# Reading a nanobody interface on a DUF86 protein

Our starting design is a 112-residue nanobody that lies across a mostly helical face of its target, a DUF86 domain-containing protein from Planctomycetota.

Target sequence: MQPETRKFLYDVFQACEGLLEFTEGKNLADYKAELLLRSGVERQLMIIGEALSQAEKIDSNISNTISNIRQIVNLRNVIVHGYSTIENETIWGILQEHVPKLHEQVKILLGK

Starting nanobody: EVQLVESGGGLVQAGGSLRLSCVASGITYDPILQAWYRQPPGNERDWVATIVGGGPYYADSVKGRFTVSRDNAKNTLYLQMNSLEPEDTATYYCWDNSDNIWGQGTLVTVSS

Predicted structure:
Amino acid sequence: MQPETRKFLYDVFQACEGLLEFTEGKNLADYKAELLLRSGVERQLMIIGEALSQAEKIDSNISNTISNIRQIVNLRNVIVHGYSTIENETIWGILQEHVPKLHEQVKILLGK
Amino acid sequence: EVQLVESGGGLVQAGGSLRLSCVASGITYDPILQAWYRQPPGNERDWVATIVGGGPYYADSVKGRFTVSRDNAKNTLYLQMNSLEPEDTATYYCWDNSDNIWGQGTLVTVSS
């Protein structure tokens, strides 16, 4: 794995860890009520999309482990400049279902 | 190229039921996020339901009456609408997060 690819995957890993920490002990009602939490989550999802896009450009083989990589990168399309129109319920679903899976996939690629 | 085509709309009396279908063609990936939206006459497009790995999410106005589901073998997203009310009258659209793709819509008219 090239050092640059590893750096981007580490950025994804750290963003996933942040998301898991931010949402620990929270539920959908908390997410809907807490502007700071929503803002932090949106920022981390944007970081994930950008870092994965860069890692894939350098090493397309990461898609063998991260099978939905293009769909994850494309989440940026619904989170734009903090003016996202995507529903809080939908982002919450992404946090519950896809962030933990991505976190484990990136751990595998990093050899952790 | 991904295309979404909605069907199943029509005229129905209040209290009735309809099942909408959204067939996706040209999909070469597993969808992670799909949704139904509706646009009542003369109004903005409103979120109806989202399907994401951990289960469906619904707008409060349709919870308990509408059910979103997906048949992956047919690449088809469904919306079962029960106990329809005149306020449910709208053009219904399906949406996929990959490349922010929308269908052309199917009209549902609920008469009193």
């Amino acid at each position: 794995m090239q050092p640059e690819t590893r750096k981007f995957l580490y950025d994804v890993f750290q963003a996933c860890e942040g998301l898991l920490e931010f949402t620990e002990g929270k539920n959908l009602a908390d997410y809907k009520a807490e502007l700071l939490l929503r803002s932090g989550v949106e920022r981390q999802l944007m970081i994930i999309g950008e870092a994965l896009s860069q890692a894939e450009k350098i090493d397309s083989n990461i898609s063998n482990t991260i099978s939905n990589i293009r769909q994850i990168v494309n989440l940026r399309n619904v989170i734009v400049h903090g003016y996202s129109t995507i529903e809080n319920e939908t982002i919450w679903g992404i946090l519950q279902e896809h962030v933990p899976k991505l976190h484990e996939q990136v751990k595998i690629l990093l050899g952790k | 190229e991904v295309q979404l085509v909605e069907s199943g709309g029509g005229l129905v009396q209040a209290g009735g039921s309809l099942r909408l279908s959204c067939v996706a063609s040209g999909i070469t990936y597993d969808p992670i996020l799909q949704a139904w939206y509706r646009q009542p006459p003369g109004n903005e497009r409103d979120w109806v339901a989202t399907i994401v790995g951990g289960g469906p999410y619904y707008a409060d106005s349709v919870k308990g009456r509408f059910t979103v589901s997906r048949d992956n073998a047919k690449n088809t997203l469904y919306l079962q609408m029960n106990s329809l009310e005149p306020e449910d009258t709208a053009t219904y659209y399906c949406w996929d997060n990959s490349d922010n793709i929308w269908g052309q819509g199917t009209l549902v008219t609920v008469s009193s």

We number each chain sequentially, without an antibody numbering scheme. The binder's CDR1 loop rests against target N68, Q71, I72 and H98, while CDR2 covers the helix running from target E89 to E97. CDR3 reaches target Q71 and V78, and the binder's framework residues Y37 and W47 meet target E87.

Every structure and binding effect here comes from computation, with nothing measured. In each round, a script makes replacements in the best design so far, which we call the parent sequence.

## Round 1: D30E + G53E

We begin with D30E + G53E. Binder D30 makes a backbone hydrogen bond to target Q71, and binder G53 just grazes target E97 and H98.

Against the parent sequence, the prediction comes out far worse. The variant has no reliable placement on the target. A new negative charge beside target E97 could be responsible, though we cannot separate the two replacements.

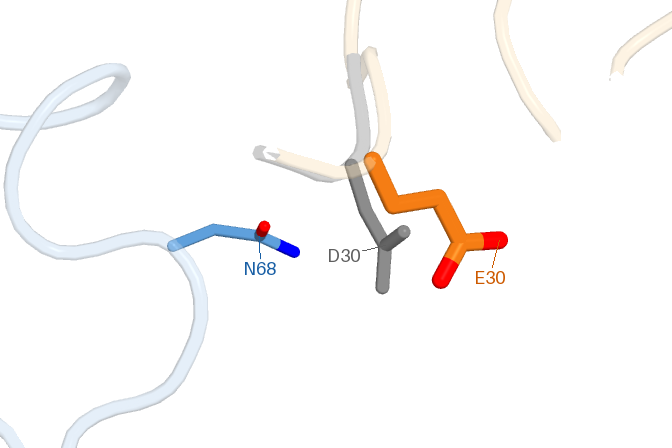
Close-up of D30E near target N68, with the old side chain gray, the new one orange and target residues blue. These views use one predicted model apiece and draw its polar contacts as dashes; the text counts only contacts that most of the models share.

## Round 2: Y57N + S98T

Next comes Y57N + S98T. Binder Y57 lies against target L28, E89, W92 and G93, while binder S98 only brushes target Q71 and N74.

Relative to the parent sequence, the pair makes the predicted interaction far weaker, and no convincing complex emerges. We might suspect the loss of the broad aromatic ring. The starting design remains the parent.

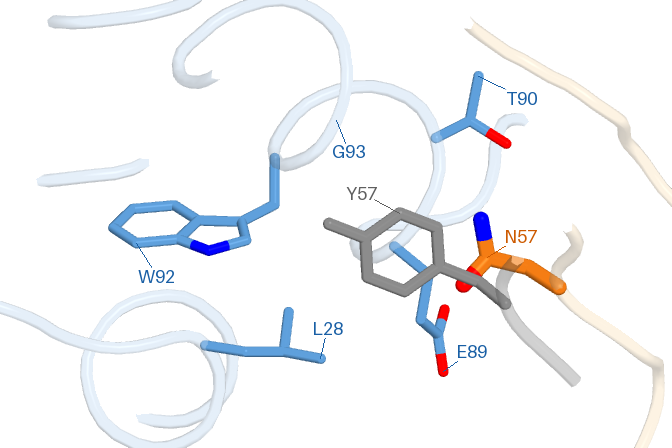
Y57N with target L28, E89, T90, W92 and G93.

## Round 3: S98T

Now we take S98T alone, adding a methyl group to the binder serine that skims target Q71 and N74.

Following this replacement, the target is expected to be bound better. Binder T98 nestles against target R70 and Q71 and makes a backbone hydrogen bond to target N74. The branched side chain probably fills a small gap and steadies the loop. We carry S98T forward, and Y57N becomes the likely culprit in round 2.

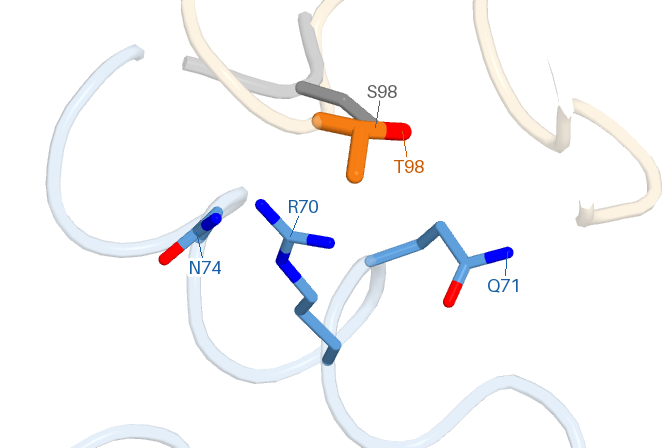
S98T with target R70, Q71 and N74.

## Round 4: Y57S

Y57S puts a small polar residue in place of the binder tyrosine covering target E89, W92 and G93.

In this binder, the replacement sharply reduces predicted binding, leaving no dependable pose. Target G93 has no side chain, so it offers a flat patch that suits a ring. Serine, like asparagine, is presumably too small to cover it.

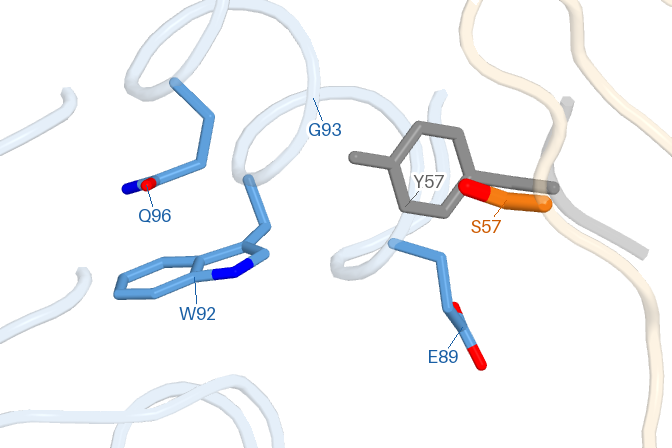
Y57S with target E89, W92, G93 and Q96.

## Round 5: N97F + T98Q

We turn to N97F + T98Q. Binder N97 hydrogen-bonds to the backbone of target Q71, and binder T98 contacts target R70, Q71 and N74.

The binder bearing both is predicted to stick far worse than the parent sequence. Its F97 touches target Q71, N74, L75 and V78, but the old hydrogen bond disappears. Its Q98 gives up target R70, and its I32 loses target I72. The bulkier pair may disturb the fit nearby.

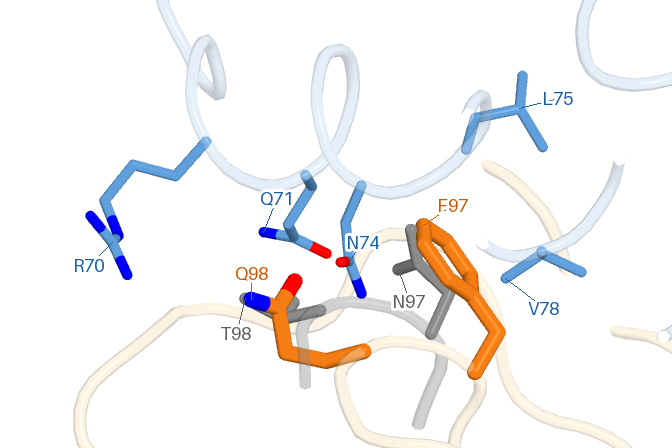
N97F + T98Q with target R70, Q71, N74, L75 and V78.

## Round 6: T50Y + Y57H + T98Y

Here we have T50Y + Y57H + T98Y. Binder T50 hydrogen-bonds to target T90, binder Y57 covers the patch around target G93, and binder T98 sits by target R70 and Q71.

The computed result falls far below the parent sequence, with no trustworthy pose. Two tyrosines may crowd sites that fit threonine, and histidine offers a smaller ring. Any of the three could be responsible.

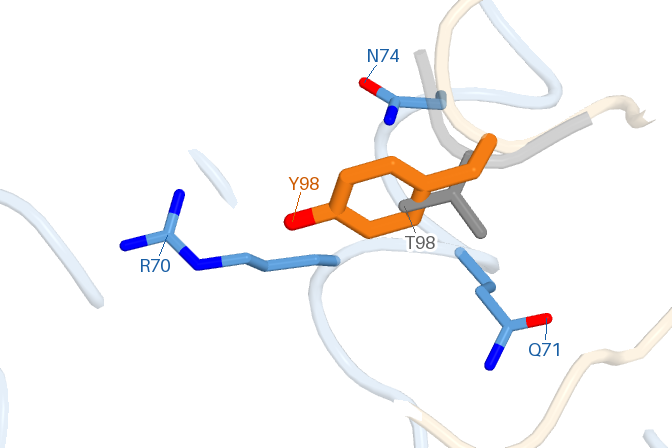
T98Y with target R70, Q71 and N74.

## Round 7: G53Q + G54R

G53Q + G54R adds side chains to two CDR2 glycines, both in glancing contact with target E97.

Relative to the parent sequence, the modelled interaction becomes far weaker. Binder Q53 leans on target E97 and binder R54 makes a backbone hydrogen bond to it, but no salt bridge forms. Binder V52 also loses target I94, so two long side chains may distort this turn.

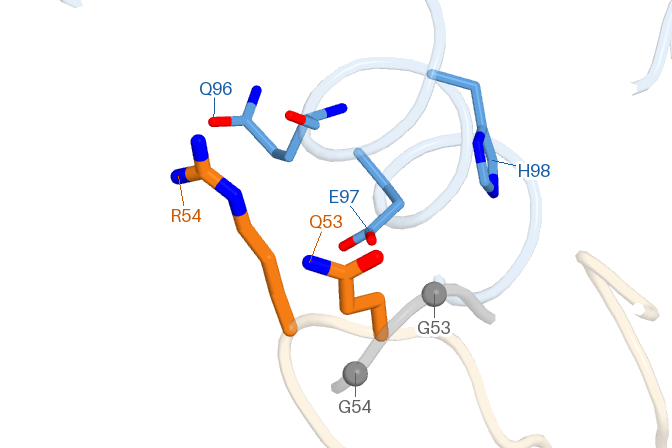
G53Q + G54R with target Q96, E97 and H98.

## Round 8: N100I

N100I introduces a hydrophobic side chain at a CDR3 position that has no stable contact with the target.

With this change, we expect the target to be bound less well. Binder I100 only grazes target N77, and binder T98 stops packing against target Q71. In this parent, the isoleucine seems to find little to bury itself against.

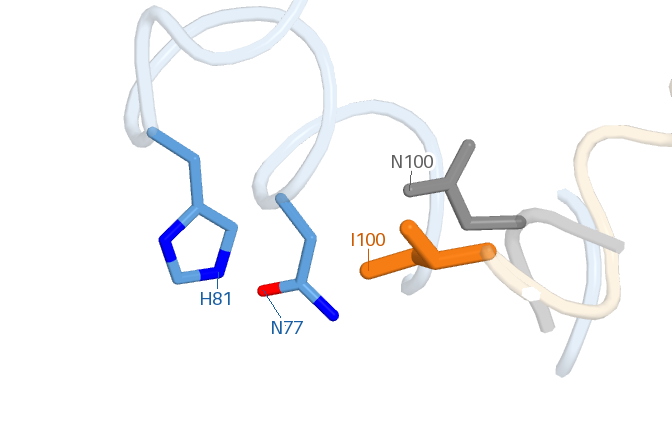
N100I with target N77 and H81.

## Round 9: D30E + N97T

D30E + N97T changes two binder residues that each hydrogen-bond to target Q71.

Together they reduce predicted binding. Binder E30 keeps its backbone bond, but binder T97 loses its bond and hardly reaches target N74 and L75. Binder N100 gains contact with target V78, while binder Y37 loses its hydrogen bond to target E87. Threonine may be too short here. Since D30E allows a pose this time, suspicion in round 1 shifts toward G53E.

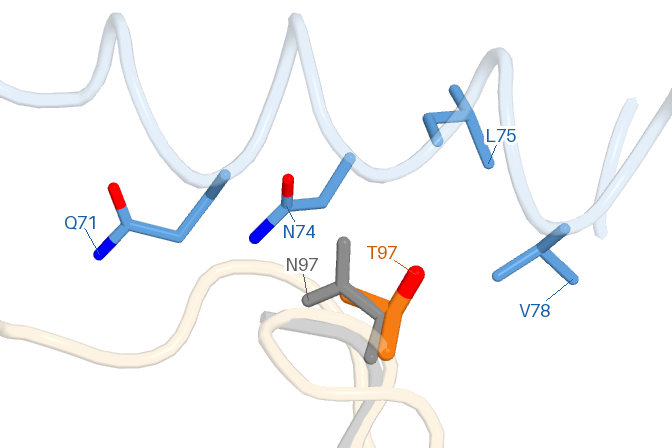
N97T with target Q71, N74, L75 and V78.

## Round 10: Y29E + I32L + G55R

Now consider Y29E + I32L + G55R. Binder Y29 rests on target Q71, binder I32 sits among target N68, Q71, I72, L75 and H98, and binder G55 skims target E97.

This variant is predicted to stick better than the parent sequence. Binder E29 hydrogen-bonds to the backbone of target N68, binder L32 keeps the isoleucine's contacts, and binder R55 forms a salt bridge with target E97. The new polar links plausibly outweigh the bond that binder D30 loses to target Q71. We keep all three without knowing their individual shares.

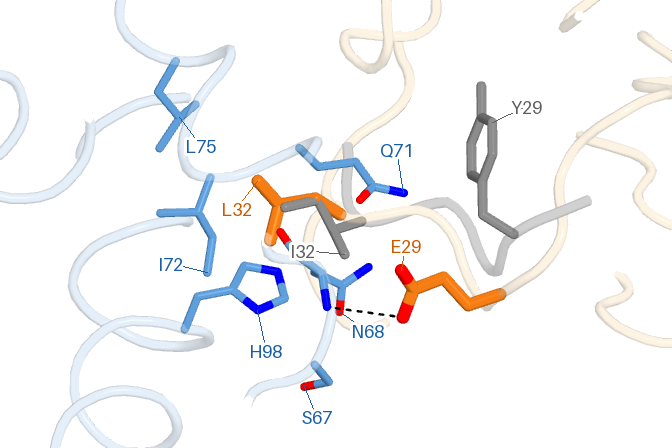
I32L + Y29E with target S67, N68, Q71, I72, L75 and H98.

## Round 11: D30Y + G53N

Next is D30Y + G53N. Binder D30 now makes its backbone hydrogen bond to target N68, and binder G53 remains at the edge of target E97 and H98.

The prediction is worse than for the parent sequence. Binder Y30 makes backbone bonds to target N68 and Q71, and binder N53 meets target E97. However, binder V52 loses target I94, as in round 7, and that hydrophobic contact may matter more than the additions.

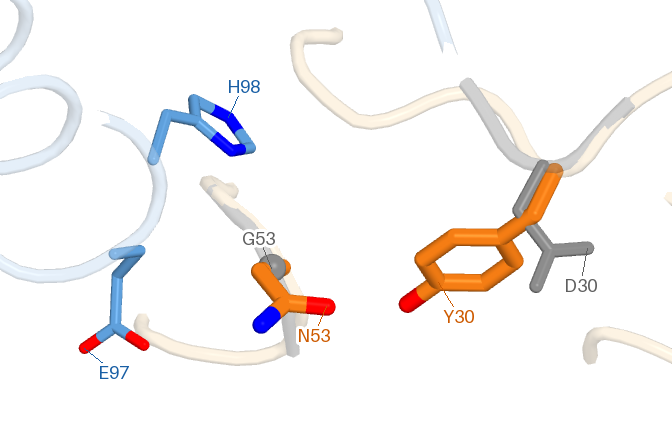
D30Y + G53N with target E97 and H98.

## Round 12: L32R

L32R places a charge where the binder's leucine is surrounded by target N68, Q71, I72, L75 and H98.

Relative to the parent sequence, this makes the computed interaction far weaker. The nanobody adopts a different pose, with its R32 making no lasting target contact. This partly hydrophobic site accepts isoleucine and leucine, but probably cannot house a long, charged side chain.

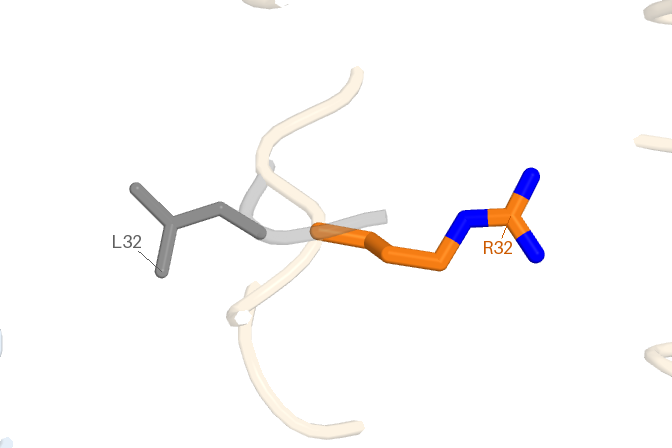
L32R, with the parent overlaid on the variant.

## Round 13: N97L + N100I

We return to CDR3 with N97L + N100I. Binder N97 bonds to the backbone of target Q71, while binder N100 has no consistent partner.

Following these replacements, the target is expected to be bound better. Binder L97 fits against target Q71, N74 and L75, with a backbone hydrogen bond to that asparagine. Binder I100 now reaches target N74 and V78, and binder D30 regains its bond to target Q71.

Recall that N100I alone lowered predicted binding in an earlier parent. The leucine may position the loop so that the isoleucine finds a surface. Both go forward.

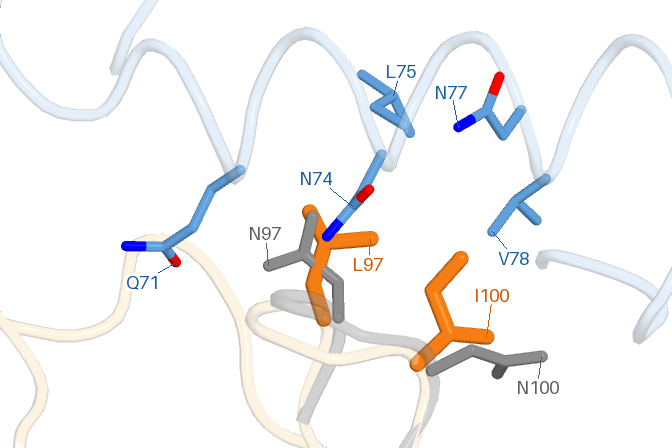
N97L + N100I with target Q71, N74, L75, N77 and V78.

## Round 14: G53T + P56G

G53T + P56G alters CDR2, where binder G53 lightly touches target E97 and binder P56 has no regular target contact.

In this binder, the pair boosts predicted binding, and we keep it. Neither new residue adds a contact, so the direct interactions do not explain the gain. Elsewhere, binder Y57 trades packing on target W92 for a hydrogen bond to target E97, and binder T98 gains a backbone bond to target R70. Perhaps the loop settles differently with glycine in place of a rigid proline.

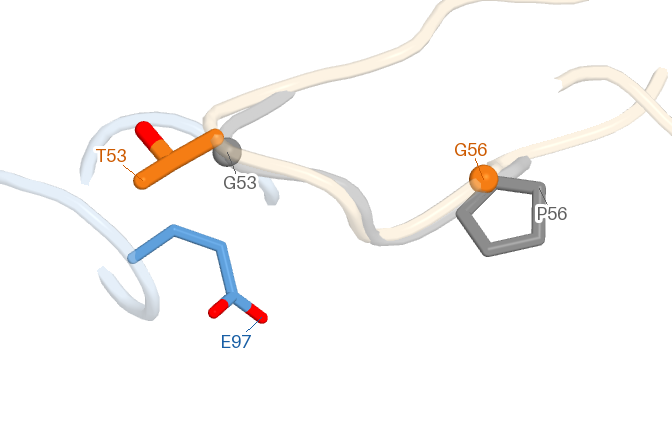
G53T + P56G with target E97.

## Round 15: L97F

L97F enlarges the binder residue that packs against target Q71, N74 and L75 and bonds to target N74 through its backbone.

The variant is predicted to stick less well than the parent sequence. The ring extends to target V78 and I86, but the backbone bond goes. Binder L32 also loses target I94, and binder T98 loses its bond to target R70. As in round 5, phenylalanine seems to gain surface at its neighbors' expense.

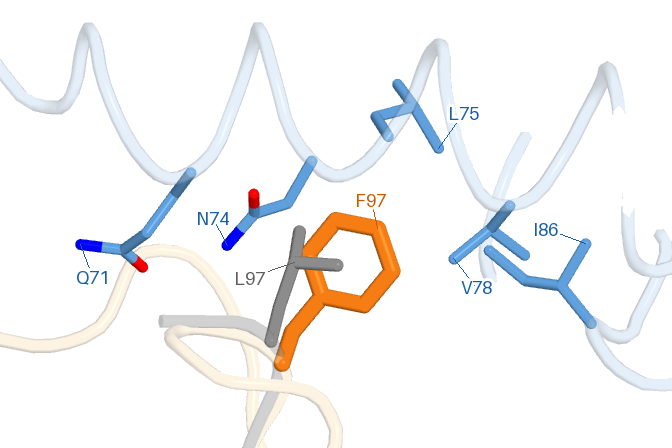
L97F with target Q71, N74, L75, V78 and I86.

## Round 16: E29L

E29L changes the binder glutamate that packs against target N68 and hydrogen-bonds to both its backbone and side chain.

The computed outcome is far worse than the parent sequence. Binder L29 holds no steady contact, and binder L32 slips off target I94. Leucine's side chain cannot accept hydrogen bonds, so this single replacement suggests that the glutamate helps anchor CDR1.

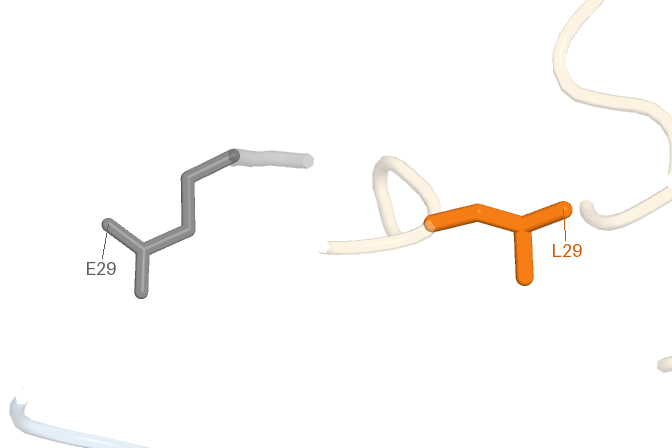
E29L, with the parent overlaid on the variant.

## Round 17: L97V + D99R

L97V + D99R shortens the binder leucine lying on target Q71, N74 and L75, and reverses the charge of binder D99, which forms a salt bridge with target R70.

Relative to the parent sequence, the predicted interaction is far weaker. Binder V97 only brushes target V78 and I86, and binder R99 rests on target Q71 with the bridge gone. Binder L32 shifts from target I94 toward target I72 and H98, while binder Y37 leaves target E87. Poor filling and charge repulsion could both contribute.

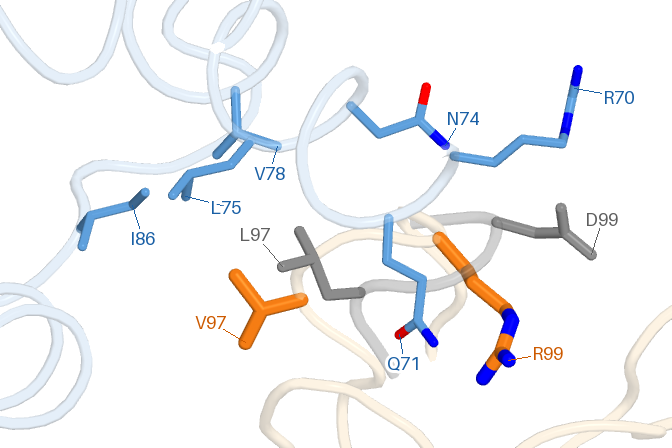
L97V + D99R with target R70, Q71, N74, L75, V78 and I86.

## Round 18: D99N + I100V

D99N + I100V neutralizes the binder's partner for target R70 and trims the binder isoleucine resting on target N74 and V78.

After these replacements, we expect the target to be bound less well. Binder V100 keeps both contacts, but binder N99 forms no salt bridge and merely skims target N74. Binder T98 also loses its bond to target R70. The missing charge is the likelier cause, though it is not isolated.

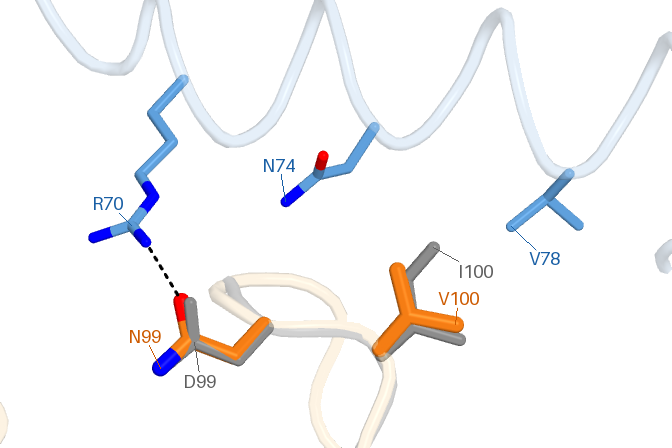
I100V + D99N with target R70, N74 and V78.

## What this target wants from a binder

The best design comes from round 14 and carries Y29E + I32L + G53T + G55R + P56G + N97L + S98T + N100I. It has a confidently modelled interface and is predicted to bind far better than the start.

Final nanobody: EVQLVESGGGLVQAGGSLRLSCVASGITEDPLLQAWYRQPPGNERDWVATIVTGRGYYADSVKGRFTVSRDNAKNTLYLQMNSLEPEDTATYYCWDLTDIIWGQGTLVTVSS

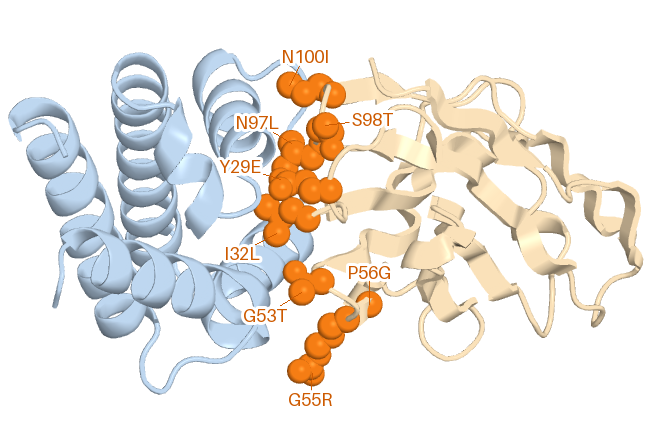
The whole final complex, with the target pale blue, the binder pale orange and side chains that differ from the start as orange spheres.

The predictions favor well-fitted hydrophobic side chains bordered by specific polar partners. On the binder, that means leucine or isoleucine at 32, tyrosine at 57 over target G93, and leucine at 97 against target L75, paired with isoleucine at 100 against target V78. A compact threonine suits 98. Around these, binder E29 hydrogen-bonds to target N68, binder R55 pairs with target E97, and binder D99 pairs with target R70. Binder Y37, W47 and T50 hold target E87, E89 and T90, though none was varied alone.

The predictions argue against arginine at binder position 32, leucine at 29, small residues at 57 and phenylalanine at 97. Less firmly, because the changes came in pairs, they discourage threonine or valine at 97, glutamate or an amide at 53, and removing the negative charge at 99. Above all, they favor side chains that add contact while leaving their neighbors well seated.